# Substitutions in a minibinder against a Bacillota acyl carrier protein

The starting design is a 92-residue helical minibinder that lays its first two helices, and the loop between them, against an acidic, mostly helical face of its target. The target is an acyl carrier protein from Bacillota, or possibly one domain of it.

Target sequence: MMHFNDRQLDFLKAEFGKTREDVDAMSEDELLELSDACFDIELEGDIGEGSKMPDRCGIAASIVDLISTAGNEDL

Starting design: SLTLKELLERIKELRKGETVKERIIKANIATEMARILSALVGLSRAGEPREDMEEVLREFERLEAEHGGIDADFAETFRLVREYMERLIAAA

Structure prediction before any mutation:
Amino acid sequence: MMHFNDRQLDFLKAEFGKTREDVDAMSEDELLELSDACFDIELEGDIGEGSKMPDRCGIAASIVDLISTAGNEDL
Amino acid sequence: SLTLKELLERIKELRKGETVKERIIKANIATEMARILSALVGLSRAGEPREDMEEVLREFERLEAEHGGIDADFAETFRLVREYMERLIAAA
């Protein structure tokens, strides 16, 4: 079971309307779709279109990492 | 030649697979590609020494050597990103 910290959960609720219960119920396919959506946000910072939210891209990247780590452990 | 935005879009397209396991593997490699590219772009924008940029390029080249053979899309995307990074270094 993946463990999202409070900052990650706040981000998921703010960006996608997902609660802890929603995320805990996600299938592997749904988690990969979430990872793809977080990756899109991470890459917005890489394009360099200016600072919108200081931690937004970093939190998105941490979620990509968390999902990646969980996927590797299940293999 | 492709822009940074176009290269990042190509990297995003690599996150595909017929199985969950294949998607995880490809997603992990694509994520690493994008982060190495972003690290070098960051060094270039900050005016950091060419030696530091070359170290980042070597990291990218190691990733390419390990994973560039997955399929044609990966091979081409690795080449395009490496060539972009080489151009940034040459301009440094």
């Amino acid at each position: 079971m993946m463990h999202f910290n409070d900052r990650q959960l706040d981000f998921l609720k703010a960006e996608f309307g997902k609660t802890r219960e929603d995320v805990d119920a996600m299938s592997e396919d749904e988690l990969l779709e979430l990872s793809d959506a977080c990756f899109d946000i991470e890459l917005e910072g890489d394009i360099g279109e200016g600072s919108k939210m200081p931690d937004r891209c970093g939190i998105a990247a941490s979620i990509v990492d968390l999902i990646s780590t969980a996927g590797n452990e299940d293999l | 030649s492709l822009t940074l935005k176009e290269l990042l879009e190509r990297i995003k397209e690599l996150r595909k697979g017929e199985t969950v396991k294949e998607r995880i593997i490809k997603a992990n490699i694509a994520t690493e590609m994008a982060r190495i590219l972003s690290a070098l772009v960051g060094l270039s924008r900050a005016g950091e020494p060419r030696e530091d940029m070359e170290e980042v390029l070597r990291e990218f080249e190691r990733l390419e050597a390990e994973h560039g053979g997955i399929d044609a899309d990966f091979a081409e995307t690795f080449r395009l990103v490496r060539e972009y990074m080489e151009r940034l270094i040459a301009a440094a």

From binder helix 1, Lys5 and Leu8 rest against target Ile47 and Leu43, respectively. Binder Lys12, Arg15, Thr31 and Ala34 surround target Phe39. Early in helix 2, binder Val20, Arg23 and Ile24 gather around target Leu32, and farther along Arg35 and Ser38 meet target carboxylates. All structures and outcomes here are computed estimates that only experiment could confirm.

Each step alters the incumbent, the best design so far, and a substitution is carried forward only where stated.

Step 1. If R35L is made, the binder is predicted to bind the target far worse. Arg35, in binder helix 2, forms salt bridges with target Glu42 and Asp65 and a hydrogen bond to the backbone of target Ala61. Leucine offers neither charge nor a side-chain donor, which probably explains why the variant cannot be placed reliably on the target.

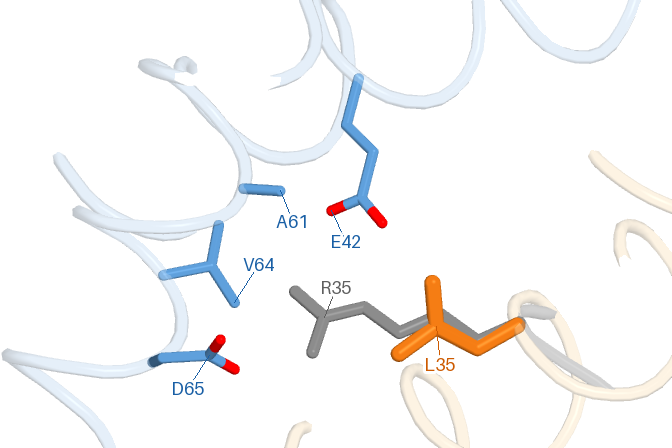
R35L laid onto the earlier design's pose, with the old side chain in gray, the new one in orange, and target Glu42, Ala61, Val64 and Asp65 in blue. Throughout, dashed lines are the polar contacts of just the one model drawn; a bond that most other predictions lack is treated as absent in the text.

Step 2. Consider I24S+A34I. Relative to the incumbent, predicted affinity is lowered. In binder helix 2, Ile24 lies against target Leu32 and Gly71, and Ala34 against target Phe39. The variant's binding mode is uncertain. Serine may give up nonpolar contact and isoleucine may crowd the ring, but the effects cannot be separated.

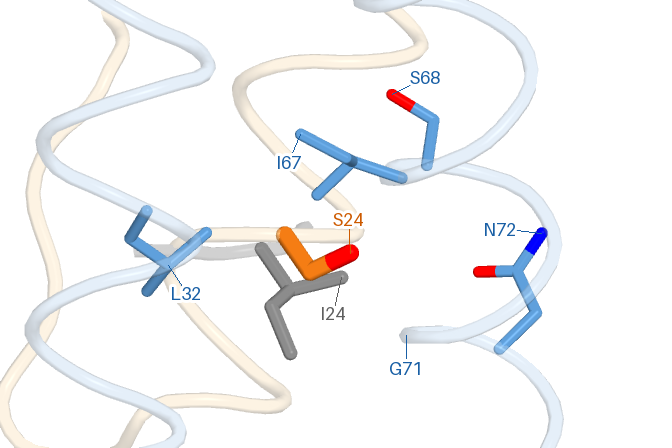
I24S, with target Leu32, Ser68, Gly71 and Asn72.

Step 3. Variant R15M is predicted to be affinity-lowering. From the binder's loop, Arg15 hydrogen-bonds to target Ser35, pairs with Asp36 and leans on Phe39. Methionine keeps only the contact with the ring, suggesting that the charged tip matters. Elsewhere, binder Leu4 gains target Ile47, but binder Lys12 leaves target Leu43 and binder Ser38 loses its hydrogen bond to target Asp46.

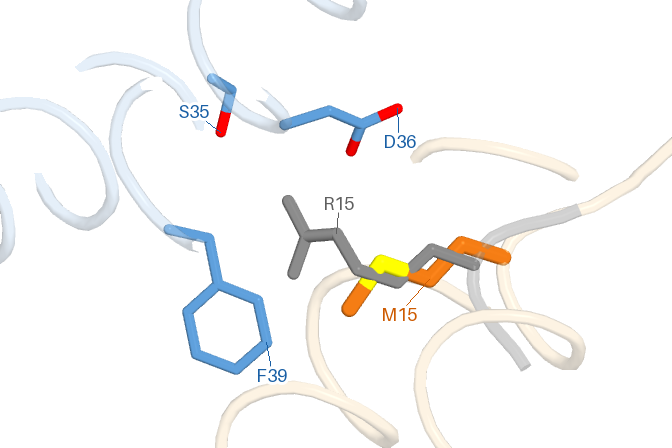
R15M, with target Ser35, Asp36 and Phe39.

Step 4. With K5E, the binder is expected to bind about equally well. Lys5, in binder helix 1, rests against target Ile47, which glutamate only grazes, and binder Ile24 loses contact with target Leu32. The lysine has no salt bridge to lose, which may be why charge reversal is tolerated. The incumbent stays.

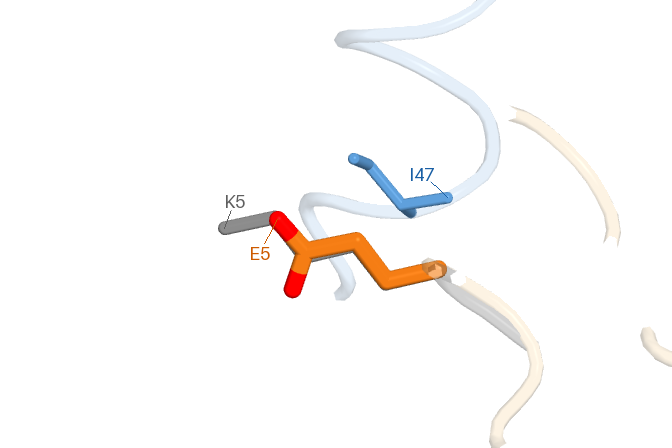
K5E, with target Ile47.

Step 5. Consider R35Q. Computed affinity falls far below the incumbent's, and no dependable complex emerges. Glutamine can donate hydrogen bonds, but it is shorter than arginine and neutral. Polarity alone therefore seems insufficient for target Glu42 and Asp65.

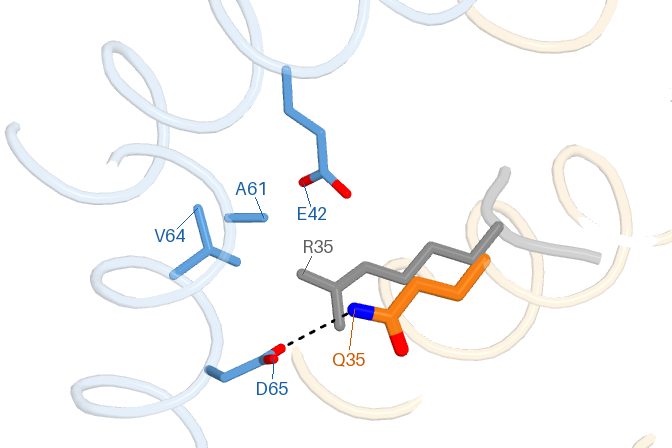
R35Q, with target Glu42, Ala61, Val64 and Asp65.

Step 6. Variant R15M+R23N is modelled as strongly affinity-lowering. It removes binder Arg15's polar links to target Ser35 and Asp36 and shortens binder Arg23, which lies along target Leu32. The variant's placement is unresolved. Since R15M alone costs less, R23N appears to add harm, at least in this pairing.

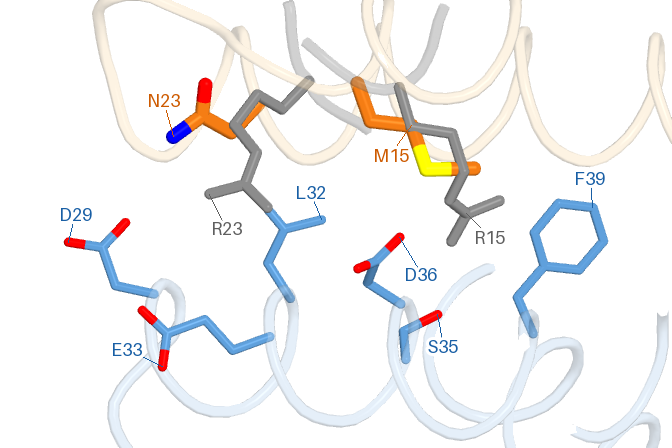
R15M+R23N, with target Asp29, Leu32, Glu33, Ser35, Asp36 and Phe39.

Step 7. If K5Q+K12F is made, binding is predicted to be much weaker. Binder Lys12, in helix 1, runs across target Phe39 and Leu43 and ends in a salt bridge with Asp40. The variant has no trustworthy fit to inspect. A bulky, uncharged ring at position 12 is a plausible cause, given that position 5 tolerates glutamate, but neither substitution is tested alone.

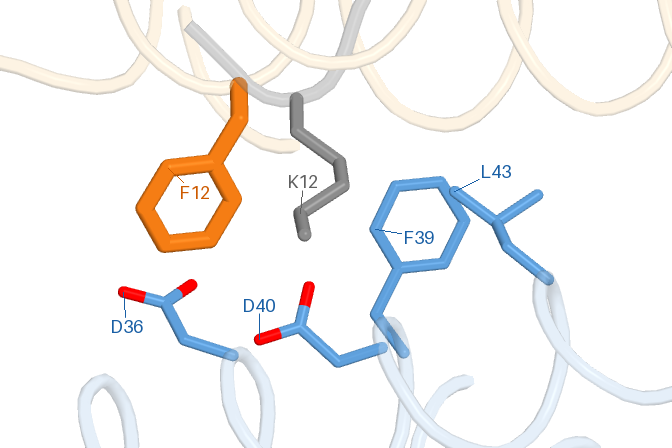
K12F, with target Asp36, Phe39, Asp40 and Leu43.

Step 8. Consider L8Y. Relative to the incumbent, predicted affinity is raised. Leu8, in binder helix 1, touches only target Leu43. Tyrosine keeps that contact, extends to target Asp46 and Ile47, and hydrogen-bonds to Asp46. A ring with a polar tip seems well suited to this partly nonpolar, partly acidic patch. Binder Leu4 and Ile11 also gain target Asp46 and Phe39, respectively, while binder Ser38 sits less closely against target Asp46. L8Y is carried forward.

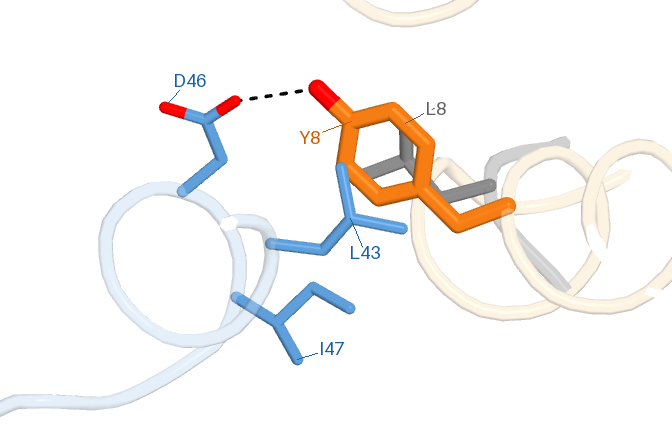
L8Y, with target Leu43, Asp46 and Ile47.

Step 9. Variant V20Q is computed to be roughly affinity-preserving. Val20, at the start of binder helix 2, touches target Glu28, and glutamine adds a hydrogen bond to the same residue. That bond may do little more than replace bonds to water. The substitution is not kept.

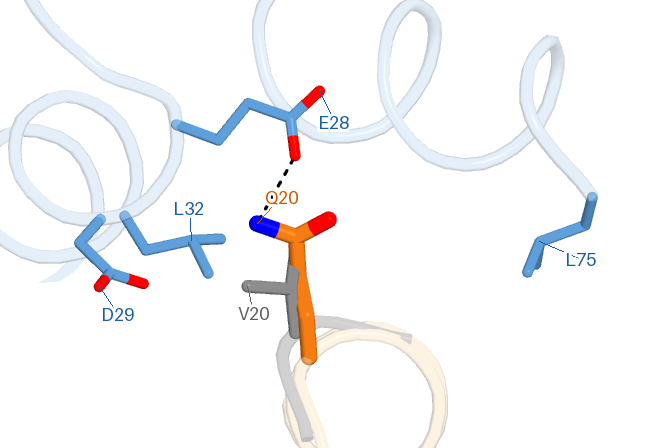
V20Q, with target Glu28, Asp29, Leu32 and Leu75.

Step 10. If K12V is made, the binder is expected to bind worse. Valine loses the lysine's salt bridge to target Asp40 and its contact with Phe39, and scarcely reaches Leu43, so both charge and length may matter. Binder Arg15 picks up target Asp40, apparently without making up the loss. Binder Leu4 and Ile11 lose their contacts, and binder Tyr8 its hydrogen bond.

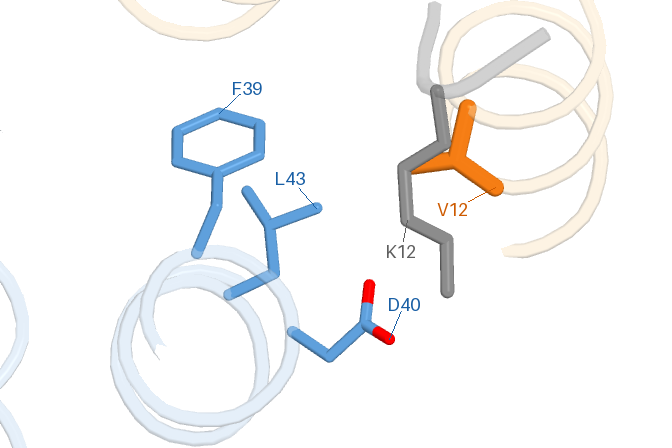
K12V, with target Phe39, Asp40 and Leu43.

Step 11. Consider K12L. Modelled affinity is greatly lowered. Leucine preserves the lysine's contact with target Phe39 and Leu43 but not the salt bridge to Asp40, and neighbouring binder residues shift much as with valine. This points to the charge as important at position 12. The contacts do not explain why leucine fares worse than valine.

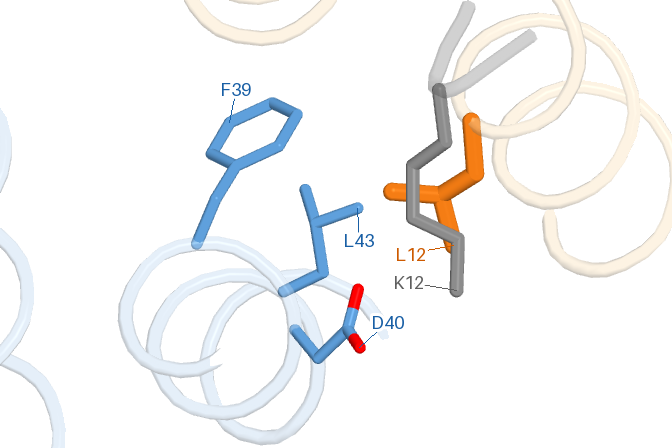
K12L, with target Phe39, Asp40 and Leu43.

Step 12. Variant L4P's position is not the only one altered in L4F+A30P, which is predicted to be strongly affinity-lowering. In the incumbent, binder Leu4 touches target Asp46, while binder Ala30 only brushes target Phe39. The variant has no reliable docked arrangement. Proline could distort helix 2, which carries much of the interface, although the phenylalanine may also contribute.

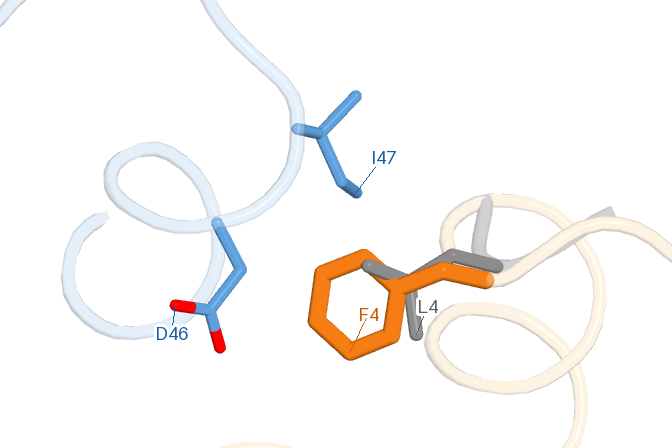
L4F laid onto the earlier design's pose, with target Asp46 and Ile47.

Step 13. With I24M+Y84F, the binder is predicted to bind worse. Methionine meets target Leu32 and Gly71 just as binder Ile24 does, and position 84, in binder helix 4, makes no lasting target contact with either side chain. Binder Ile11 loses target Phe39, but the contacts do not clearly explain the decline or assign it to either substitution.

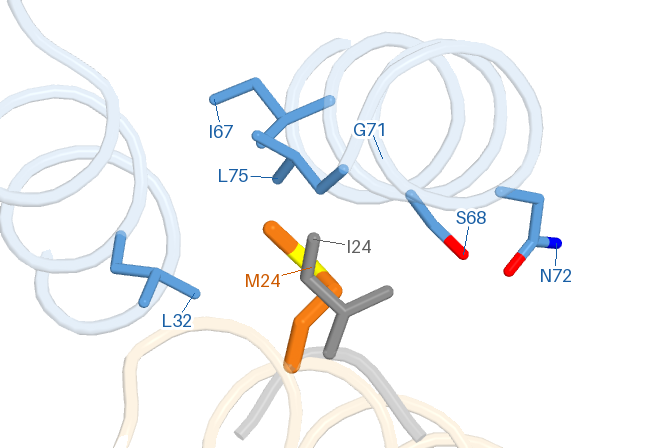
I24M, with target Leu32, Gly71, Asn72 and Leu75.

Step 14. Consider R23L+R35V. Expected affinity drops sharply. In the incumbent, binder Arg23 forms salt bridges with target Asp29 and Glu33, and binder Arg35 with target Glu42 and Asp65. Nonpolar replacements can make none of these, and the variant's position on the target is uncertain. Judging from steps 1 and 5, losing Arg35 could be enough, so the cost of R23L is unknown.

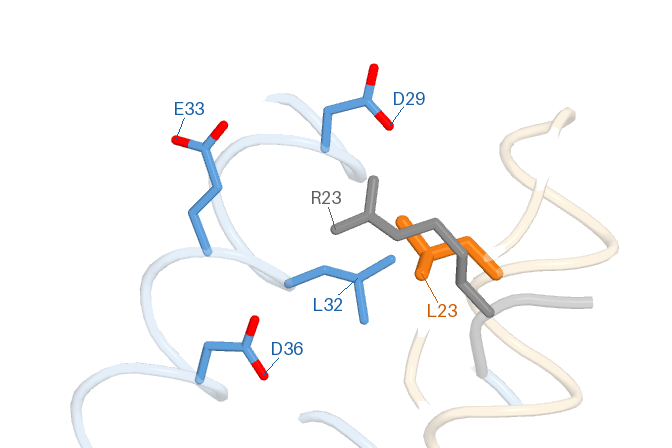
R23L, with target Asp29, Leu32, Glu33 and Asp36.

Step 15. Variant L4P+R15E is computed to be strongly affinity-lowering. Glutamate puts a negative charge where binder Arg15 pairs with target Asp36, and proline replaces binder Leu4 beside target Asp46. No convincing complex results. Charge repulsion, a disturbed helix 1 or both could be responsible.

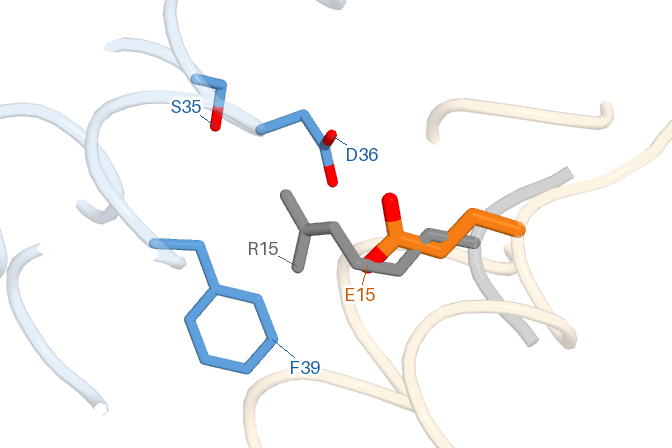
R15E, with target Ser35, Asp36 and Phe39.

Step 16. If Y8W is made, the binder is predicted to bind worse. Tryptophan still covers target Leu43 and Ile47 but loses both the packing and the hydrogen bond that binder Tyr8 makes with target Asp46. Binder Leu4 also leaves that aspartate as binder Ser38 closes in. The larger ring seems a poorer match for the patch.

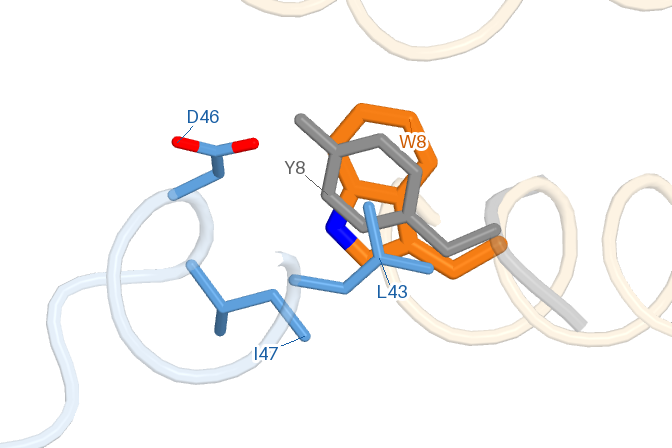
Y8W, with target Leu43, Asp46 and Ile47.

Step 17. Consider R45Q. Predicted affinity is neither clearly raised nor lowered. Arg45, in binder helix 2, hydrogen-bonds to the backbone of target Asp46, whereas glutamine finds no consistent partner. Binder Leu4's contact and Tyr8's hydrogen bond with that aspartate also go, suggesting that none of these is decisive alone. The incumbent keeps Arg45.

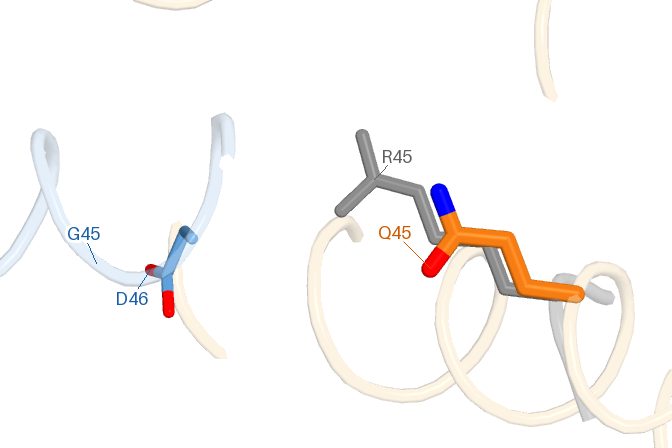
R45Q, with target Gly45 and Asp46.

Step 18. Variant G42R is modelled as affinity-enhancing. Gly42, in binder helix 2, has no persistent contact with the target, while arginine reaches target Asp46 and forms a salt bridge. The new charge pair is the likely benefit, and replacing glycine may also steady the helix. Binder Leu4 loses its contact with the same aspartate. G42R joins L8Y in the incumbent.

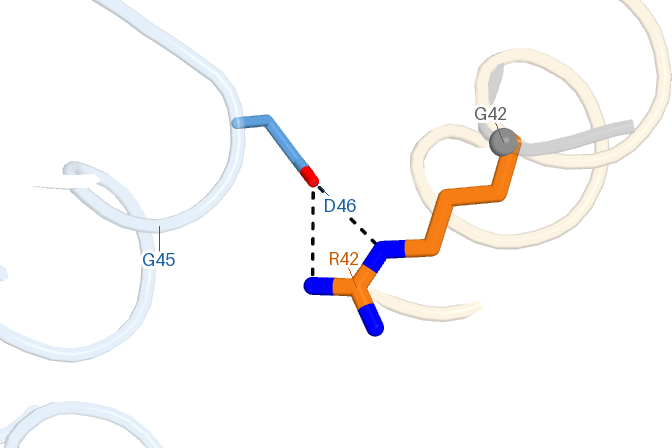
G42R, with target Gly45 and Asp46.

Step 19. If K5E+K21I is made, the binder is expected to bind better. Binder Glu5 rests against target Ile47 as the lysine does. In binder helix 2, Lys21 hardly reaches target Leu75, whereas isoleucine settles against it. This nonpolar contact is a plausible source of the gain, since K5E changes little in an earlier background, but K21I is not tested alone. Both are kept.

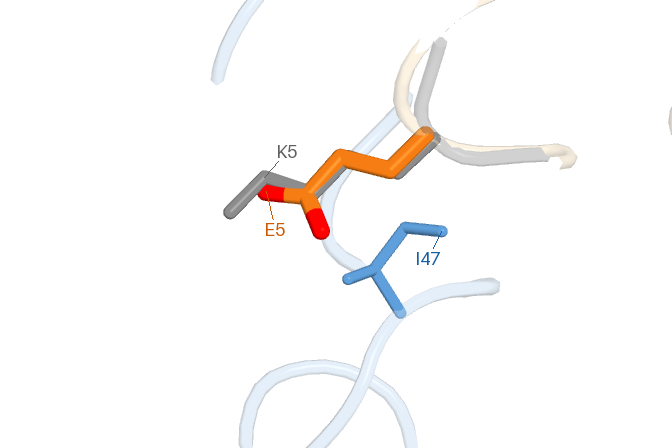
K5E, with target Ile47.

The best design overall is K5E+L8Y+K21I+G42R. It is predicted to bind far better than the starting design, and its interface is modelled with confidence.

Final design: SLTLEELYERIKELRKGETVIERIIKANIATEMARILSALVRLSRAGEPREDMEEVLREFERLEAEHGGIDADFAETFRLVREYMERLIAAA

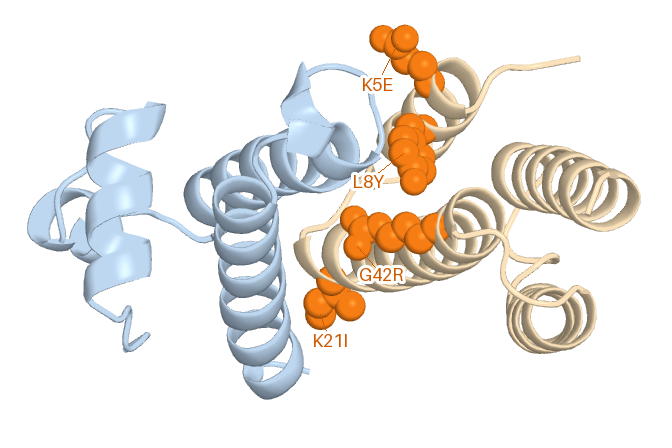
The whole final complex, with the target in pale blue, the binder in pale orange and the side chains of K5E+L8Y+K21I+G42R as orange spheres.

Against this target, the predictions favor long, positively charged side chains that reach carboxylates around a nonpolar patch. The clearest cases are binder Arg35 at target Glu42 and Asp65, binder Lys12 at target Asp40, binder Arg15 at target Ser35 and Asp36, and binder Arg42 at target Asp46. Binder Arg23 probably helps too, though it is changed only in combinations.

Between these charges, the predictions favor tyrosine over leucine or tryptophan at binder position 8, where it spans target Leu43, Asp46 and Ile47. The final model also has binder Ile11, Thr31 and Ala34 around target Phe39, binder Ile24 on target Leu32, and binder Ile21 on target Leu75, though their individual contributions are not isolated. Binder positions 5, 20 and 45 tolerate the single substitutions tried. The predictions argue against neutral replacements at binder positions 12, 15 and 35, even ones that preserve packing, and, less certainly, against an acidic residue at position 15 or proline in the interface helices.